# Designing a minibinder for a bacterial Nudix hydrolase domain

The target is a Nudix hydrolase domain-containing protein from an Acidiferrobacteraceae bacterium, and the sequence used may be just one domain of it.

Target sequence: MPTPTKIAVVVILESPGYWLMLKRSHPPNQGLYTPVGGKIENGESPHAAAIREVQEEAGLQIEVAHYCGLLVDSSPTDYNWICFVYRASVDYFAPPDCNEGTLTWVPIESLATLPTPVTDPYLYPRVLSGQPFFLNALYSKENDLIELTEEISDTRLFPE

Starting binder, 93 residues: GAEDLTPEEIEEEIEEYLINYNALVAFLDRQPDLDLKLAALFIGYLAEIFVYLDDLGEAGREVRERHVEKVRERARARGVDFEALYERARRER

Here is the predicted structure of the unmutated complex.
Amino acid sequence: MPTPTKIAVVVILESPGYWLMLKRSHPPNQGLYTPVGGKIENGESPHAAAIREVQEEAGLQIEVAHYCGLLVDSSPTDYNWICFVYRASVDYFAPPDCNEGTLTWVPIESLATLPTPVTDPYLYPRVLSGQPFFLNALYSKENDLIELTEEISDTRLFPE
Amino acid sequence: GAEDLTPEEIEEEIEEYLINYNALVAFLDRQPDLDLKLAALFIGYLAEIFVYLDDLGEAGREVRERHVEKVRERARARGVDFEALYERARRER
């Protein structure tokens, strides 16, 4: 019996020239860099979850996060996600300790060298350009990426 | 399936589905001008949640029945055929 699709948010916090990234200390994605974020909670819109996750993980209170696009992960396993991608411009602050891992301000030009989830190299350029996106990722039962499409433009990004 | 779940486990599953349902409705309500293709995608996700509720037996079906007209209204407002999406999700289950 398939599990329900899980809904999460990520929030890209940007100061001039930098993104705040979390090097994750625990599964899933242990050792990979992600923006701050997490699963929605009861009674919460995705925008409310974005605000809450920034406060919980980065210690920062923001009032608005700007919706950038959508990443959908589909698989024959229980790995099925809808992820709302948000962006917020903030002033630099020294990253606090975070229970989920280590927060680091990463230069934007260095993002391509970070170990990230397999979809993020396709996602980050679209966030940077400001181009709305809907990325649809299909995985095998071994969790290998089979296909990645951009649904607004009907473009297959992987395999090319 | 549902026959492997206790009544308490069924209620917990319903609560998880409702978290996703409420989040998708709230997002959709903040996006009155969604492109038709995207609107159909989100209404389709709502339809899939109703299929998952149906899989939980009568308790899940009762929850769907309490909520389904609200989704129909949102689909109509956007020119999306909810019934077609729901029937497709049921057949592909």

The site takes in the target's N-terminal residues M1 to T5, a loop and helix spanning I40 to H47, strand residues including I7, Y67, L70, F84 and F134, and E151, I152 and D154 near the C-terminus. The binder meets it with its first two helices.

Every structure and binding outcome described here is computed, not measured. Each mutant is built on, and compared with, the current lead: the best design up to that point.

## Mutant 1

With E to Y at binder position 13, is binding tightened or loosened?

Prediction: Tightened, and by a lot. In helix 1, E13 only grazes the target's P4, whereas Y13 rests against both M1 and P4. The binder's Y17 also gains a hydrogen bond to the backbone of target P2. An aromatic ring probably suits these nonpolar side chains better than a carboxylate does. This mutant becomes the current lead.

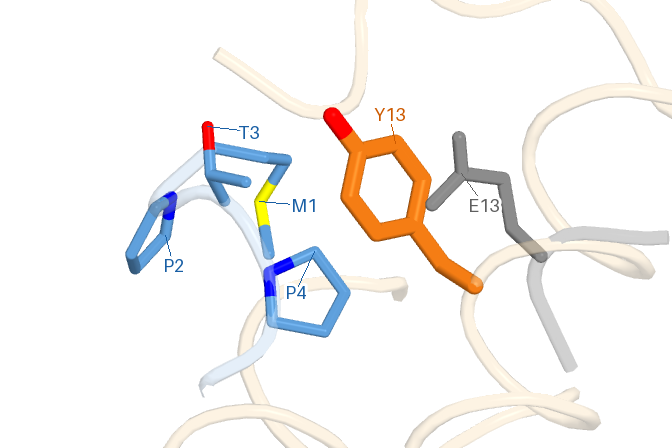
E to Y at position 13 beside target M1 to P4, with the old side chain gray, the new one orange and target residues blue. These views use one predicted model apiece and draw its polar contacts as dashes; the description keeps to bonds found in a majority of the models.

## Mutant 2

Is the mutant with A to S at position 23 and R to Y at position 30 a worse binder than the current lead?

Prediction: Yes, much worse. In helix 1, A23 sits against the target's P46, while S23 touches I40 instead. Y30 lies against target H47, as R30 does. The binder also loses the Y17 hydrogen bond and the contacts of I19 with target I40 and D55 with target M1. A hydroxyl may be unwelcome in nonpolar surroundings, but either substitution could be responsible. Neither is kept.

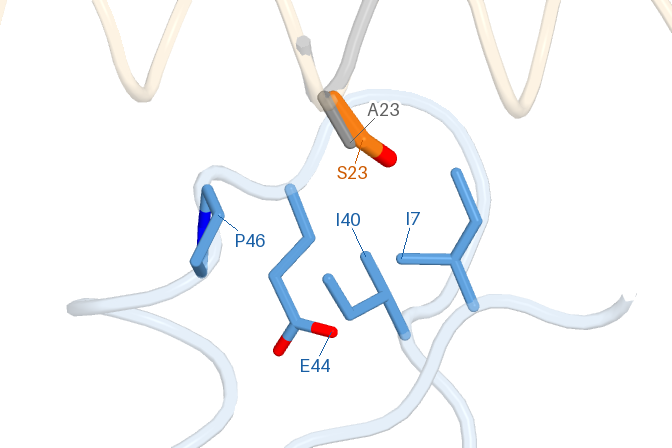
A to S at position 23, with target I7, I40, E44 and P46.

## Mutant 3

Plainly put, does N to A at position 20, together with L to V at position 38, help or harm binding?

Prediction: Neither, really. In helix 1, A20 keeps the contact with target I7 but cannot make N20's hydrogen bond to the T5 backbone. In helix 2, V38 still reaches target I152 but not F134. The Y17 hydrogen bond and I19's contact with target I40 go too, while binder A23 picks up I40 and L41 picks up E151. These gains may offset the losses. The current lead stays.

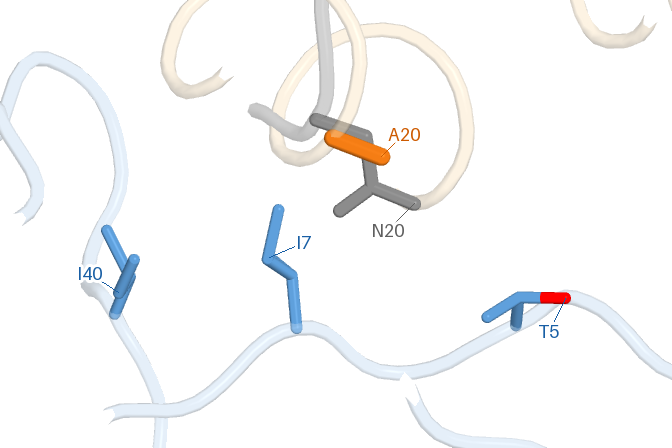
N to A at position 20, with target T5, I7 and I40.

## Mutant 4

What is the expected outcome of L to R at position 24?

Prediction: Probably much diminished binding. L24, in helix 1, lies against the target's I7, and with arginine there the binder has no reliable modelled placement. The likely problem is a long, charged side chain forced onto a greasy strand surface. Leucine stays.

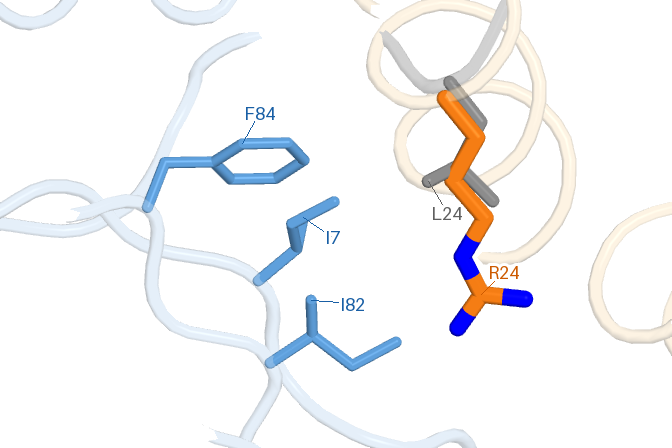
L to R at position 24, with target I7, I82 and F84.

## Mutant 5

What is the net effect of F to S at position 27?

Prediction: A large net loss in binding. From helix 1, F27 nestles among the target's P46, Y67 and F84, while S27 holds no lasting contact. The binder shifts: its I10, L24 and L34 find new partners, but Y13, E16 and Y17 lose contacts with the target's N-terminus. The ring appears to anchor the binder's position, and it is retained.

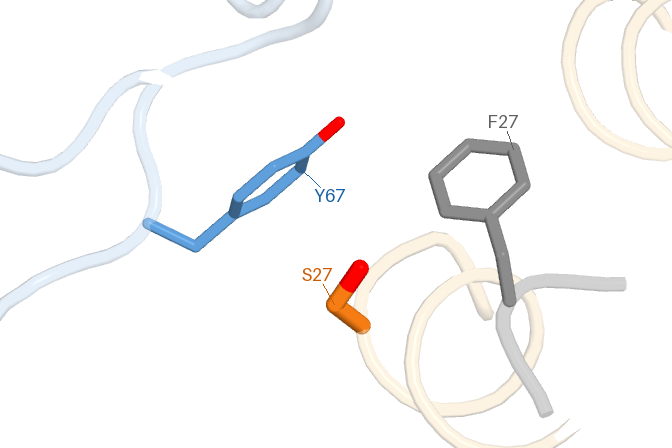
F to S at position 27 near target Y67, with the old binder laid onto the new pose.

## Mutant 6

Claim: K to R at position 37 makes a better binder than the current lead. Agree or disagree?

Prediction: Disagree; it binds worse. K37, in helix 2, hydrogen-bonds to the backbone of target E151 and forms a salt bridge with D154. R37 bonds to the I152 backbone instead, without the salt bridge. Positive charge alone seems insufficient, perhaps because the broad guanidinium group fits differently from lysine's compact tip. Lysine stays.

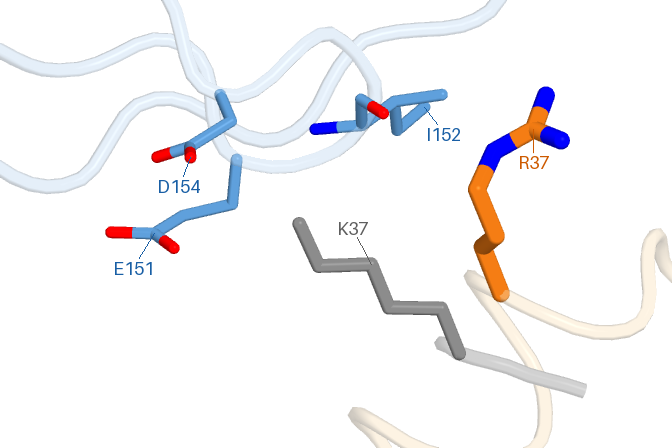
K to R at position 37, with target E151, I152 and D154.

## Mutant 7

With A to R at position 23, is binding tightened or loosened?

Prediction: Greatly loosened, by the look of it. A23 sets its methyl group against target P46, and the arginine mutant finds no dependable pose. Helix 1 probably runs too close to the target here to admit a large, charged residue. The substitution is dropped.

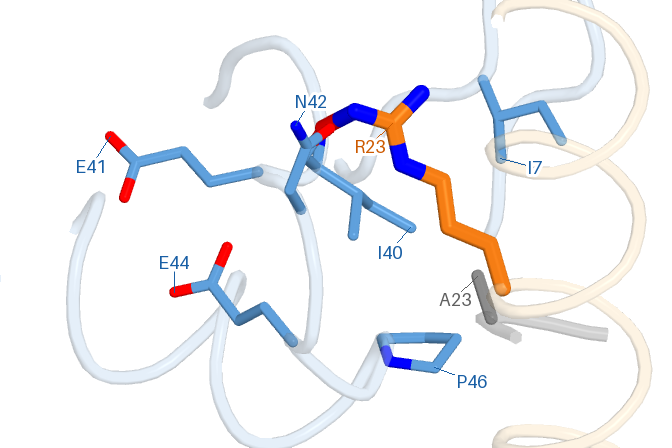
A to R at position 23, with target I7, I40, E41, N42, E44 and P46.

## Mutant 8

Is the mutant with L to K at position 38 worse at binding than the current lead?

Prediction: Yes, far worse. L38 touches the target's F134 and I152, but with lysine the complex cannot be modelled with confidence. Since valine is tolerated in mutant 3, nonpolar character seems to matter more here than exact size. Leucine remains.

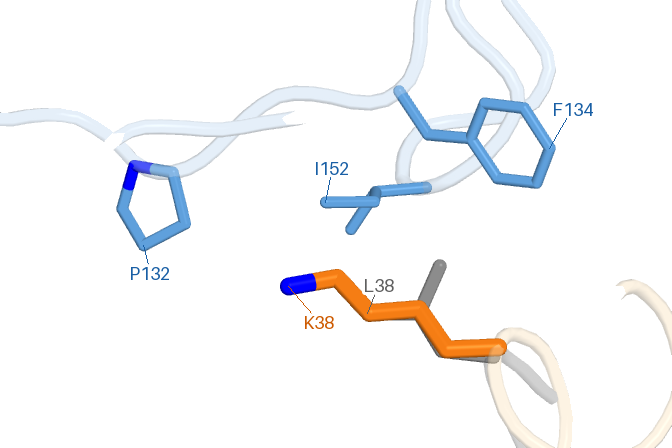
L to K at position 38, with target P132, F134 and I152.

## Mutant 9

Does F to L at position 27, combined with Y to F at position 45, help or harm binding?

Prediction: It harms it severely. In the current lead, F27 contacts target P46, Y67 and F84, and Y45, in helix 2, contacts I82 and F134. The mutant has no trustworthy pose. Mutant 5 makes the missing ring at position 27 a suspect, though the lost hydroxyl at 45 cannot be ruled out. Both substitutions are discarded.

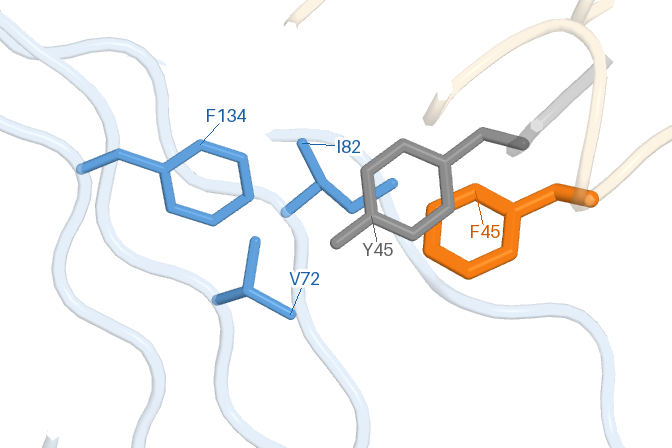
Y to F at position 45 near target V72, I82 and F134, with the mutant laid onto the earlier design's pose.

## Mutant 10

What outcome is expected from F to I at position 27?

Prediction: Probably far weaker binding. F27's contacts with target P46, Y67 and F84 give way to an uncertain placement of the whole binder. Isoleucine is hydrophobic, but shorter and branched. Taken with the serine and leucine mutants, this suggests the site needs the reach and flat face of an aromatic ring. F27 stays.

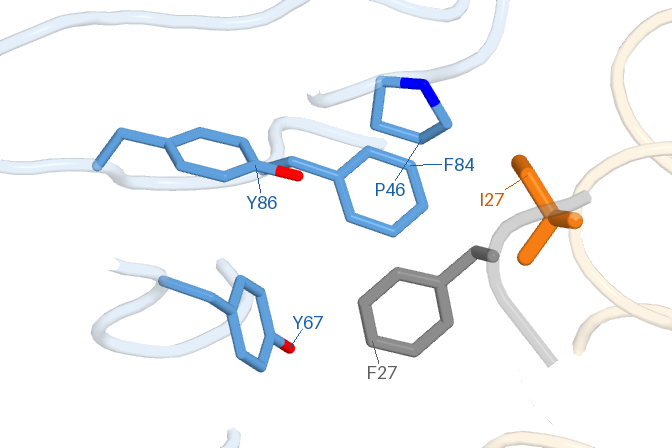
F to I at position 27, with target P46, Y67, F84 and Y86.

## Mutant 11

What is the net effect of N to Y at position 20?

Prediction: A heavy net loss in binding. N20 hydrogen-bonds to the target's T5 backbone and touches I7, whereas the tyrosine mutant has no convincing docked arrangement. Alanine gives up that same bond in mutant 3 with no overall penalty, so bulk is the likelier cause. Asparagine is kept.

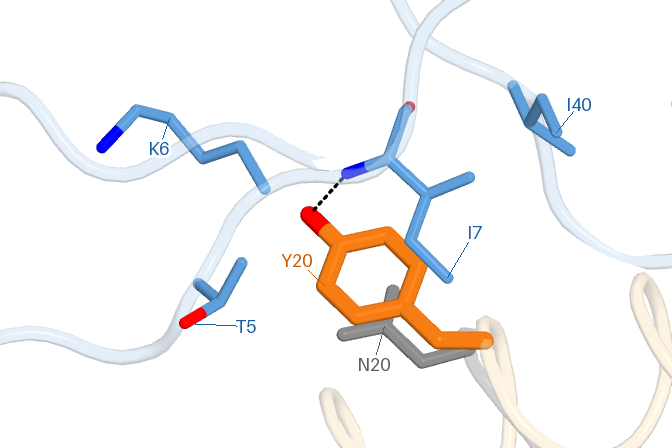
N to Y at position 20, with target T5, K6, I7 and I40.

## Mutant 12

Claim: Q to H at position 31, with Y to E at position 52, makes a better binder. Agree or disagree?

Prediction: Agree, it binds better. In a binder loop, Q31 only brushes target Y67, while H31 settles against it. In helix 2, Y52 touches target P2, but E52 has no stable partner. Binder Y13 gains a hydrogen bond to the M1 backbone, while Y17's bond to P2 and D55's contact with M1 disappear. Ring-to-ring packing at Y67 may help, but neither substitution is tested alone. Both enter the current lead.

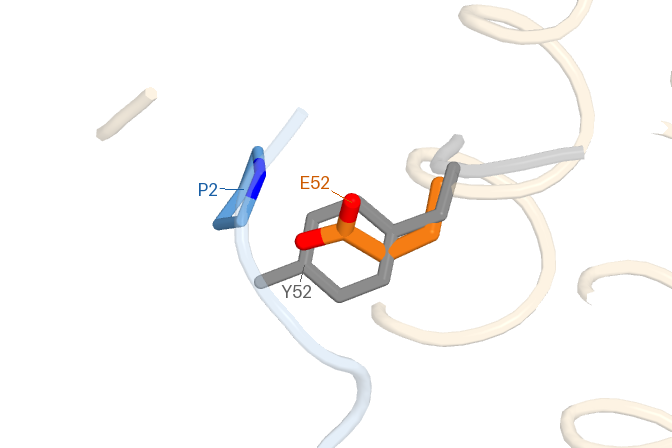
Y to E at position 52, with target P2.

## Mutant 13

With A to K at position 23, is binding tightened or loosened?

Prediction: Sharply loosened, it appears. A23 still rests on target P46 in the current lead, and lysine leaves the binder without a credible pose. As with arginine, a long, charged chain presumably does not fit, even with the target's acidic E41 and E44 in the neighborhood. Alanine stays.

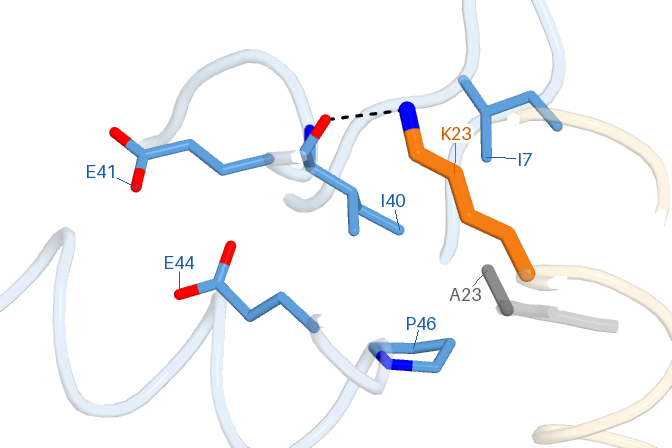
A to K at position 23, with target I7, I40, E41, E44 and P46.

## Mutant 14

Is the mutant with K to H at position 37 a worse binder than the current lead?

Prediction: Yes, by a wide margin. Here K37 hydrogen-bonds to the target's E151 backbone and lies against I152, while H37 scarcely reaches either. Histidine is shorter and mostly uncharged. Together with the arginine result, this points to a preference for lysine's slender, flexible chain and amine tip. K37 is retained.

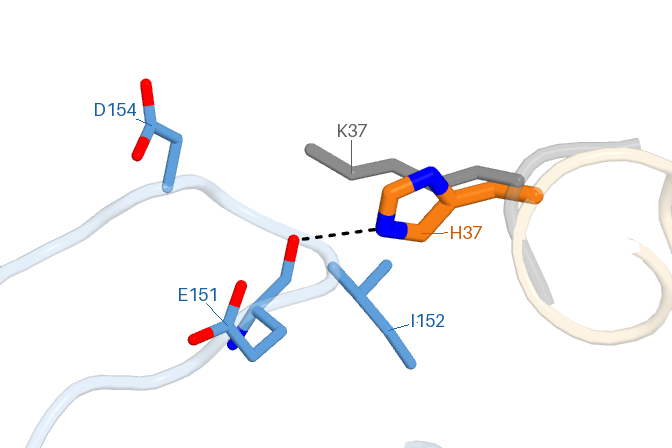
K to H at position 37, with target E151, I152 and D154.

## Mutant 15

Does Y to Q at position 45 help or harm binding?

Prediction: It helps greatly. Y45 contacts the target's V72, I82 and F134, and Q45 keeps only F134. Binder F42 gains a contact with target Y67, while Y13 loses its hydrogen bond to M1. These contacts do not readily explain the gain, though a slimmer side chain may let helix 2 seat better. The substitution is carried forward.

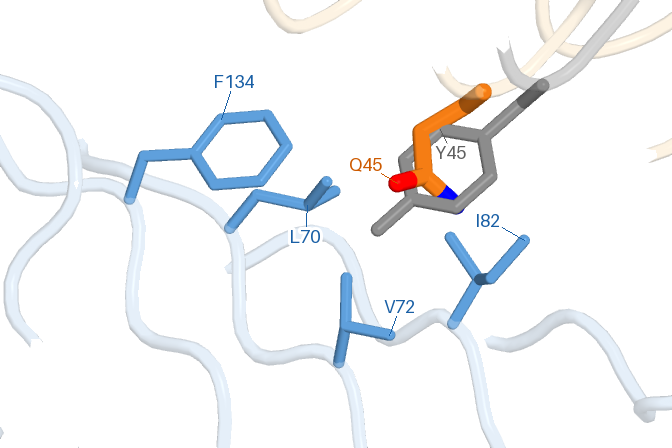
Y to Q at position 45, with target L70, V72, I82 and F134.

## The final design

Mutant 15 is the best design overall, carrying Y13, H31, Q45 and E52. It is predicted to bind far better than the starting binder, with a confidently modelled interface.

Final sequence: GAEDLTPEEIEEYIEEYLINYNALVAFLDRHPDLDLKLAALFIGQLAEIFVELDDLGEAGREVRERHVEKVRERARARGVDFEALYERARRER

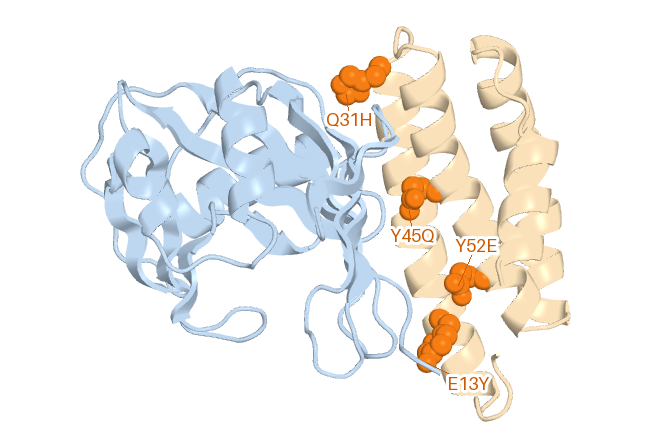
The final complex, with the target pale blue, the binder pale orange and the side chains that differ from the start as orange spheres.

## What does this target want from a binder?

The predictions favor a nonpolar core built around binder F27, whose ring meets the target's P46, Y67 and F84. L24 and L38 appear to need nonpolar side chains too. Binder L41 and F42 extend this core over target F134, though neither is varied. Where helix 1 runs close to the target, small residues are favored: alanine at 23, and asparagine or possibly alanine at 20.

Around the core, the predictions favor tyrosine at binder position 13 against the target's N-terminus, lysine at 37 near I152 and D154, and glutamine over tyrosine at 45. H31 and E52 are supported only as a pair.

The changes to avoid, by these predictions, are positive charge at 23, 24 or 38, a bulky ring at 20, loss of the ring at 27, and arginine or histidine at 37.